# Minibinder design review: an Anaphase-promoting complex subunit 4 WD40 domain-containing protein

The target was the Anaphase-promoting complex subunit 4 WD40 domain-containing protein from Rhizophagus clarus.

Target sequence: MDEQQDEQDEQQQVFNLLNLINDNNVSRLPYNNNANDLAIHIRNDVSMTGVFASITGESLLRQNMEHEAHLNNQHNQHIIDLAADVFWNTRLSYQQRNQFTNLANDVNDINEIHFQASNDTHIRIYQLDDQHGSDIFGGIGFN

Starting binder: MSLEAQIQQAPAFLYLLKKRYKKRLRQIEEAKKKENGEERIKELKKIVKKLEEEYKETEAYYEALLKEAAAQ

Predicted complex (target, then binder):
């Protein structure tokens, strides 16, 4: 019963945010659609967090929405995520969604090549250290 | 609120109604797995029916807004 009231409260906050943000700023491809620049930025984030994860077109849009939300004093991540979801599905054209998705795919391809080169060196060291058929569970390869 | 703003907001409202509808369908499926879930299912179906009605009303409202805008 109270769940429906919570959903209505969230809905109102999402509508308030969507009425305040600049649609053009949310719809803009980051780094002017420059996949190399965006890939470098993401790699710099990985070095700070230690976690690499592929990105999606939706995740790029969500970052744009987060920036706009912060400019409008909305910092609740759940509301921001809902607003981004609504924006992606109801305010972007098919072509715009494709542009975000293509940019994300290009970035992932660039960064995959970059990280594969590092992993190939590491994997080769592990193969040279192979003493046992079973040490795929031990030694360096587990890490 | 302006006519243009209402036209822009209606699709967002329809999308959120659809999410709430899908959520309730998932809750019904979970309640079917529980012993004595029949009363919960009955309540959830009432909510689903209200969401379907609200969705249809909002669709009709949206169509009326679009017709009004085309007449201006």
């Amino acid at each position: 019963m109270d769940e429906q009231q919570d959903e209505q409260d969230e809905q109102q906050q999402v509508f308030n945010l969507l009425n305040l943000i600049n649609d053009n700023n949310v719809s803009r491809l980051p780094y002017n659609n420059n996949a190399n620049d965006l890939a470098i930025h993401i790699r710099n984030d990985v070095s700070m967090t230690g976690v690499f994860a592929s990105i999606t077109g939706e995740s790029l849009l969500r970052q744009n929405m987060e920036h706009e939300a912060h400019l409008n004093n909305q910092h609740n991540q759940h509301i921001i995520d809902l607003a981004a979801d609504v924006f992606w599905n109801t305010r972007l054209s098919y072509q715009q969604r494709n542009q975000f998705t293509n940019l994300a795919n290009d970035v992932n391809d660039i960064n995959e090549i970059h990280f594969q080169a590092s992993n190939d060196t590491h994997i080769r060291i592990y193969q040279l250290d192979d003493q046992h058929g079973s040490d795929i569970f031990g030694g360096i390869g587990f890490n | 609120m302006s006519l243009e703003a209402q036209i822009q907001q209606a699709p967002a409202f329809l999308y959120l109604l659809k999410k709430r509808y899908k959520k309730r369908l998932r809750q019904i499926e979970e309640a079917k797995k529980k012993e004595n879930g029949e009363e919960r299912i009955k309540e959830l179906k009432k909510i689903v029916k209200k969401l379907e009605e609200e969705y249809k009303e909002t669709e009709a409202y949206y169509e009326a807004l679009l017709k009004e805008a085309a007449a201006q």

Every structure and binding outcome described here came from computation rather than experiment.

## The first helix and the target's E3, E7 and F15

Round 1 made the binder replacements A12L+R20M, with a large predicted loss. The binder's A12 had rested against target F15, while R20 had lain along target E7, forming a salt bridge with it and a hydrogen bond to target Q11. Leucine may have crowded the site, and methionine could not supply arginine's polar bonds. No reliable bound arrangement emerged, however, and neither replacement could be blamed alone.

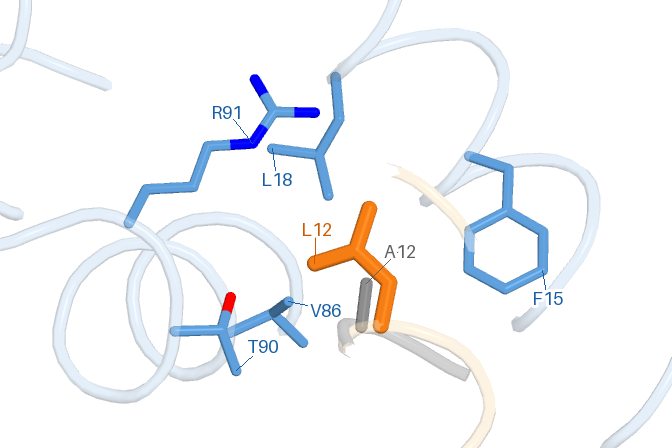
A12L laid onto the earlier design's pose near target F15, L18 and V86, with the old side chain gray, the new one orange and target residues blue. Each close-up shows one of several predicted models, with close polar atoms joined by dashes; only those that persist from model to model count as bonds in the text.

Round 2 tried Q27N, and predicted affinity decreased. The binder's Q27 had hydrogen-bonded to target E3, but asparagine made no lasting contact. It carries the same amide on a side chain one carbon shorter, so it probably lacked the reach.

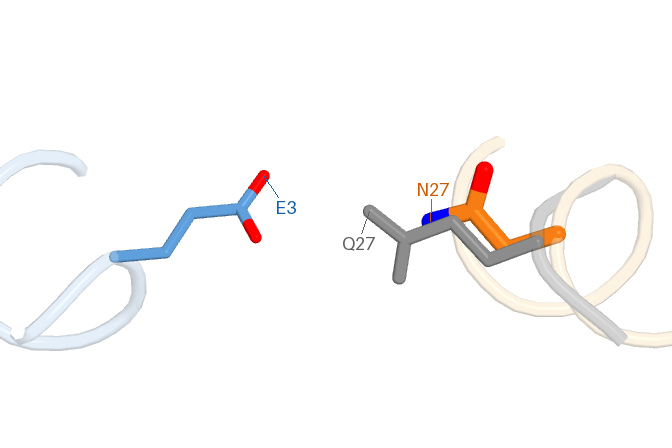
Q27N beside target E3.

With L16A+I47F in round 3, predicted affinity fell sharply. The binder's L16 had nestled against target Q11, F15 and V86, whereas alanine only grazed Q11 and F15. On the second helix, F47 touched target Q4 as isoleucine had. Binder R40 gained a salt bridge to target E3, but packing by binder Q9, F13 and R20 was reduced. A hollow at position 16 was a plausible cause, although the bulkier F47 could have contributed.

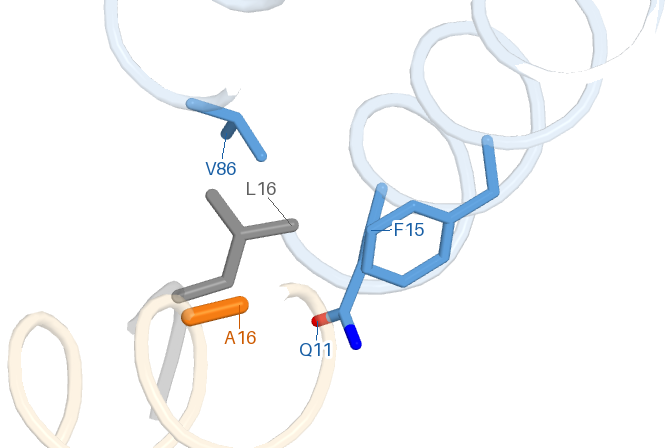
L16A with target Q11, F15 and V86.

Round 4, Q27E, brought a large predicted loss. The binder's hydrogen bond to target E3 gave way to a close approach between negative charges. Repulsion likely outweighed the new salt bridges that binder R24 and R40 formed with E3.

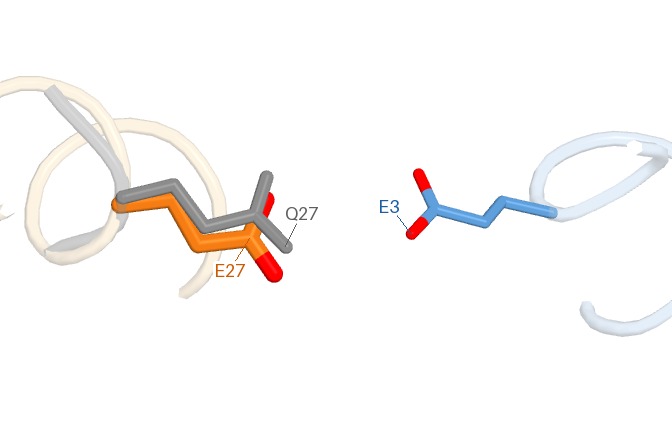
Q27E next to target E3.

## The binder's basic residues and the target's acids

In round 5, K19E+R20N decreased predicted affinity steeply. The binder's K19 had lain against target L82 and paired with target D85, but glutamate held neither contact. N20 hydrogen-bonded to target E7 without arginine's salt bridge, packing or bond to target Q11. Binder R24 picked up target E3, while binder K23 let go of it and binder Y15 lost its hydrogen bond to D85. Removing positive charge opposite an acidic surface probably hurt, though the replacements' separate shares were unknown.

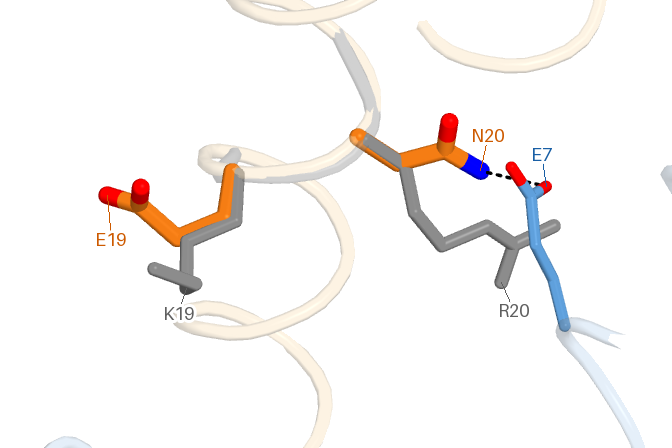
R20N and K19E with target E7, the old binder laid onto the new pose.

Round 6 combined K23I+R24K and also produced a large predicted loss. The binder's K23 had formed salt bridges with target E3 and E7, and isoleucine made no consistent contact. K24 kept arginine's link to E7 and added E3, which binder R40 also reached. Meanwhile, binder Q27 lost its bond to E3, and binder Q9 and L16 lost some packing. Charge pairs formed elsewhere apparently could not make up for the combined disruption.

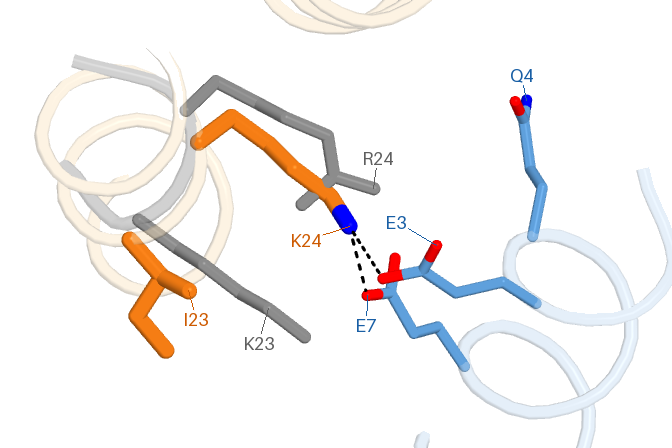
R24K and K23I with target E3, Q4 and E7.

Q27Y, in round 7, left predicted affinity essentially unchanged. The binder's tyrosine preserved the hydrogen bond to target E3 and also leaned against that residue. A neutral donor with enough reach seemed sufficient here, and the extra packing brought no evident benefit. The starting design remained the current lead.

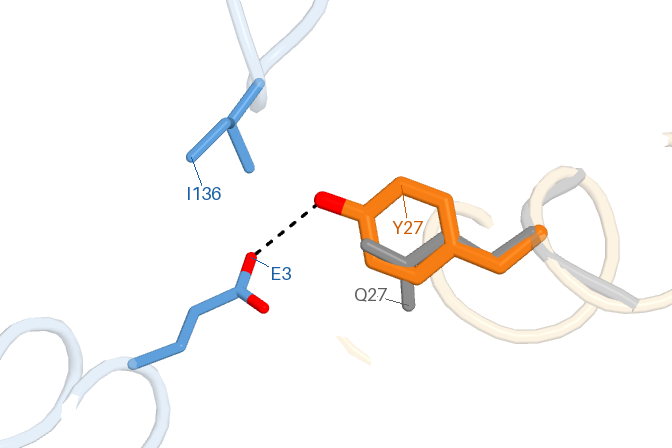
Q27Y with target E3 and I136, the old binder laid onto the new pose.

## The second helix and the first helix's charged face

Round 8 introduced L51N, and predicted affinity increased. Neither leucine nor asparagine at this position on the binder's second helix made a persistent target contact. The differences appeared on the first helix, where R20 exchanged its salt bridge with target E7 for a hydrogen bond to that residue's backbone and began packing against target Q11. Binder R24 added a salt bridge to target E3. A subtle shift between the helices might have been responsible, but the contacts did not establish a cause. The L51N design became the current lead.

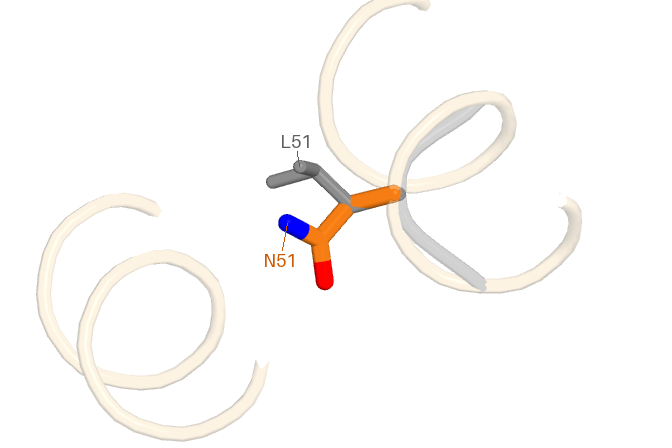
L51N, with no target residue close enough to be drawn.

A large predicted loss followed R20Q in round 9. In the current lead, the binder's R20 packed against target E7 and Q11 and hydrogen-bonded to each, while glutamine merely brushed them. This single replacement suggested that the site needed more than a polar group, with arginine's length and charge probably helping it span these residues.

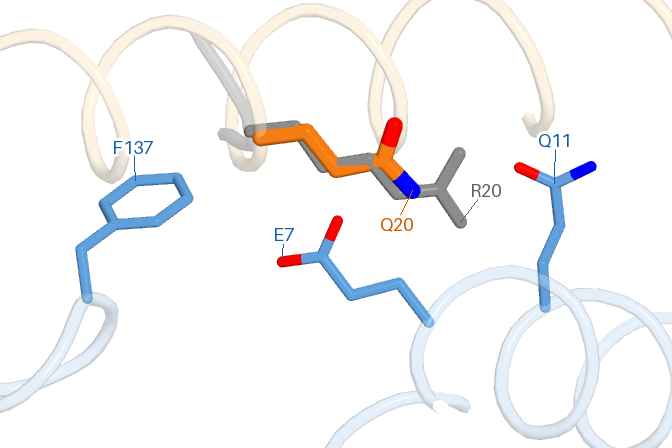
R20Q with target E7, Q11 and F137, the old binder laid onto the new pose.

Round 10 tested K19Y, and predicted affinity dropped substantially. The binder's tyrosine still packed against target L82 but could not form lysine's salt bridge with target D85. Binder Y15 lost its hydrogen bond to D85 and its contact with target T90, and binder K23 lost its pairing with target E3. As with the earlier glutamate, removing the positive charge at position 19 appeared to unsettle neighboring contacts.

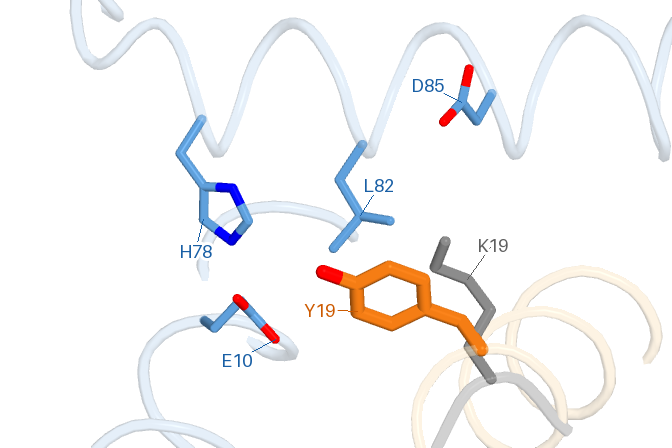
K19Y among target E10, H78, L82 and D85.

For R20W in round 11, the result was a predicted loss. The binder's tryptophan lay against target E7 and Q11 but made none of arginine's hydrogen bonds, while binder A12 regained contact with target F15. The broad ring may explain why the penalty was smaller than with glutamine: it preserved the packing, though not the polar interactions.

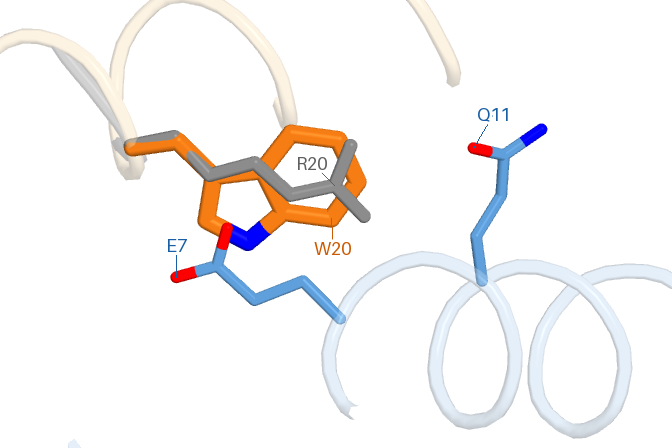
R20W with target E7 and Q11, the old binder laid onto the new pose.

Round 12, K50N, made no appreciable difference to predicted affinity. This position on the binder's second helix had no sustained target contact before or after, and the only loss was the packing of binder Q8 against target R91. The current lead kept K50.

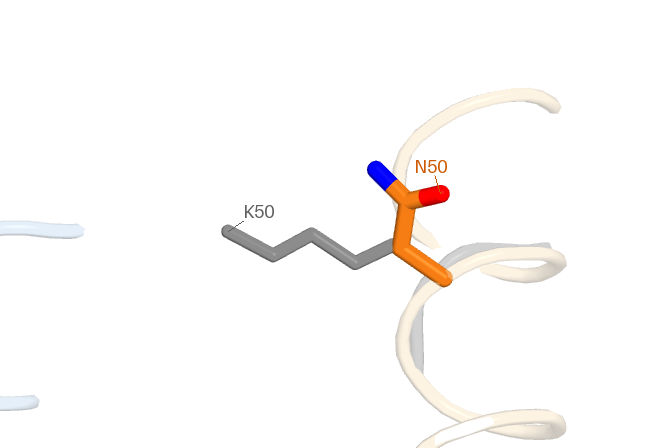
K50N, with no target residue within drawing range.

Predicted affinity decreased with Q27K in round 13. The binder's lysine turned the hydrogen bond with target E3 into a salt bridge, and binder A12 touched target F15. However, binder R24 lost its own bridge to E3, and binder I47 came away from target Q4. With binder K23 and R24 already serving E3, another positive charge may simply have competed for it.

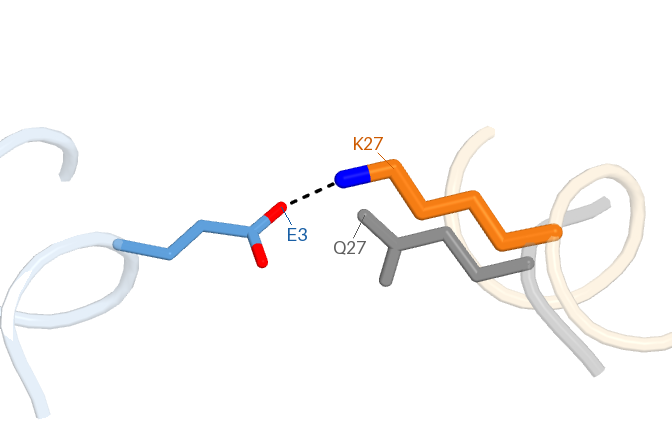
Q27K beside target E3.

## Along the first helix, from target R91 to E3

Round 14 paired Q8H+P11A for a predicted gain. The binder's Q8 had hydrogen-bonded to target D23 and packed against target R91, whereas H8 both packed against R91 and hydrogen-bonded to it. A11 only skimmed target T90, where proline had rested. Binder Q9 gained a hydrogen bond to target N19 and binder A12 settled against target F15, although binder R20 stopped packing on target Q11. Histidine may have suited R91 better, and alanine may have allowed a more regular helix, but neither was tested alone. Both were carried forward with L51N as the current lead.

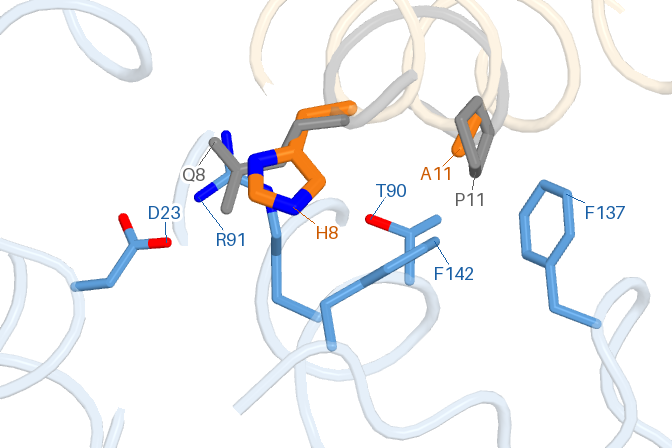
Q8H and P11A with target D23, T90 and R91, the old binder laid onto the new pose.

In round 15, L16H+R40A caused a large predicted loss. The binder's L16 had been fitted among target Q11, F15, L82 and V86, while R40 on the second helix had only a marginal contact with target E3. The variant could not be placed reliably on the target. A polar ring in a mostly hydrophobic site was the likelier problem, but an effect of R40A could not be excluded.

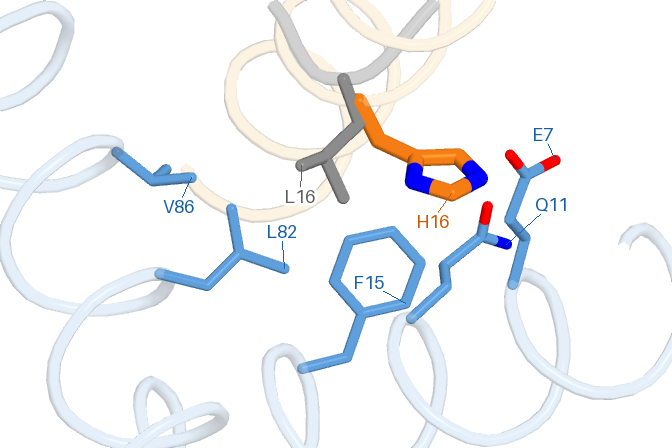
L16H laid onto the earlier design's pose, with target E7, Q11, F15, L82 and V86.

Round 16 made the charge reversal K23E, and predicted affinity decreased. The binder's salt bridges from this position to target E3 and E7 disappeared, and glutamate found no stable partner. Together with the earlier isoleucine variant, this pointed to a need for positive charge at position 23.

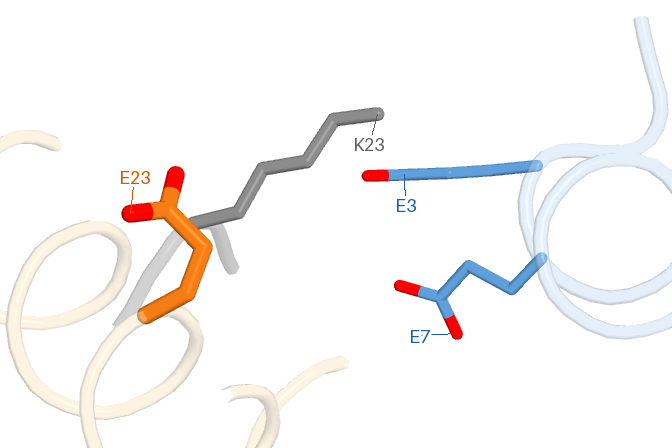
K23E facing target E3 and E7.

## What the predictions favored on this target

The best design overall carried Q8H+P11A+L51N. It showed a large predicted gain over the start, with a confidently modelled interface.

Final binder: MSLEAQIHQAAAFLYLLKKRYKKRLRQIEEAKKKENGEERIKELKKIVKKNEEEYKETEAYYEALLKEAAAQ

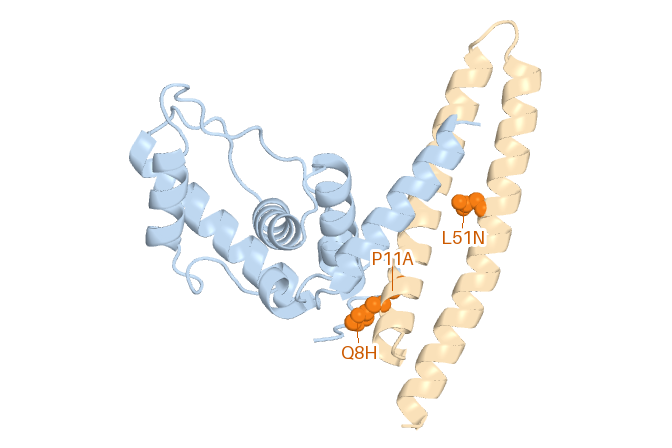
The whole final complex, with the target pale blue, the binder pale orange and the side chains that differ from the start as orange spheres.

The predictions favored an interface carried by the binder's first helix, with the second contributing I47 against target Q4. At its center, binder A12, F13 and L16 covered target F15, and L16 also reached target L82 and V86. Binder Y15 packed near V86 and hydrogen-bonded to target D85 and N89. A small residue at position 12 and leucine at 16 looked safest, although their alternatives were tested only in pairs. The H8 and A11 combination was favored near target R91 and T90, as was asparagine at position 51, away from the interface.

Opposite the target's acids, the predictions favored long, basic binder side chains: K19 for target D85, R20 for target E7 and Q11, and K23 and R24 for target E3 and E7. Binder position 27 preferred a neutral hydrogen-bond donor long enough to reach E3, either glutamine or tyrosine. The changes to avoid were acids facing these acidic patches, neutral substitutes for binder K19 or R20, a shorter or charged residue at position 27, and probably a small or polar one at position 16.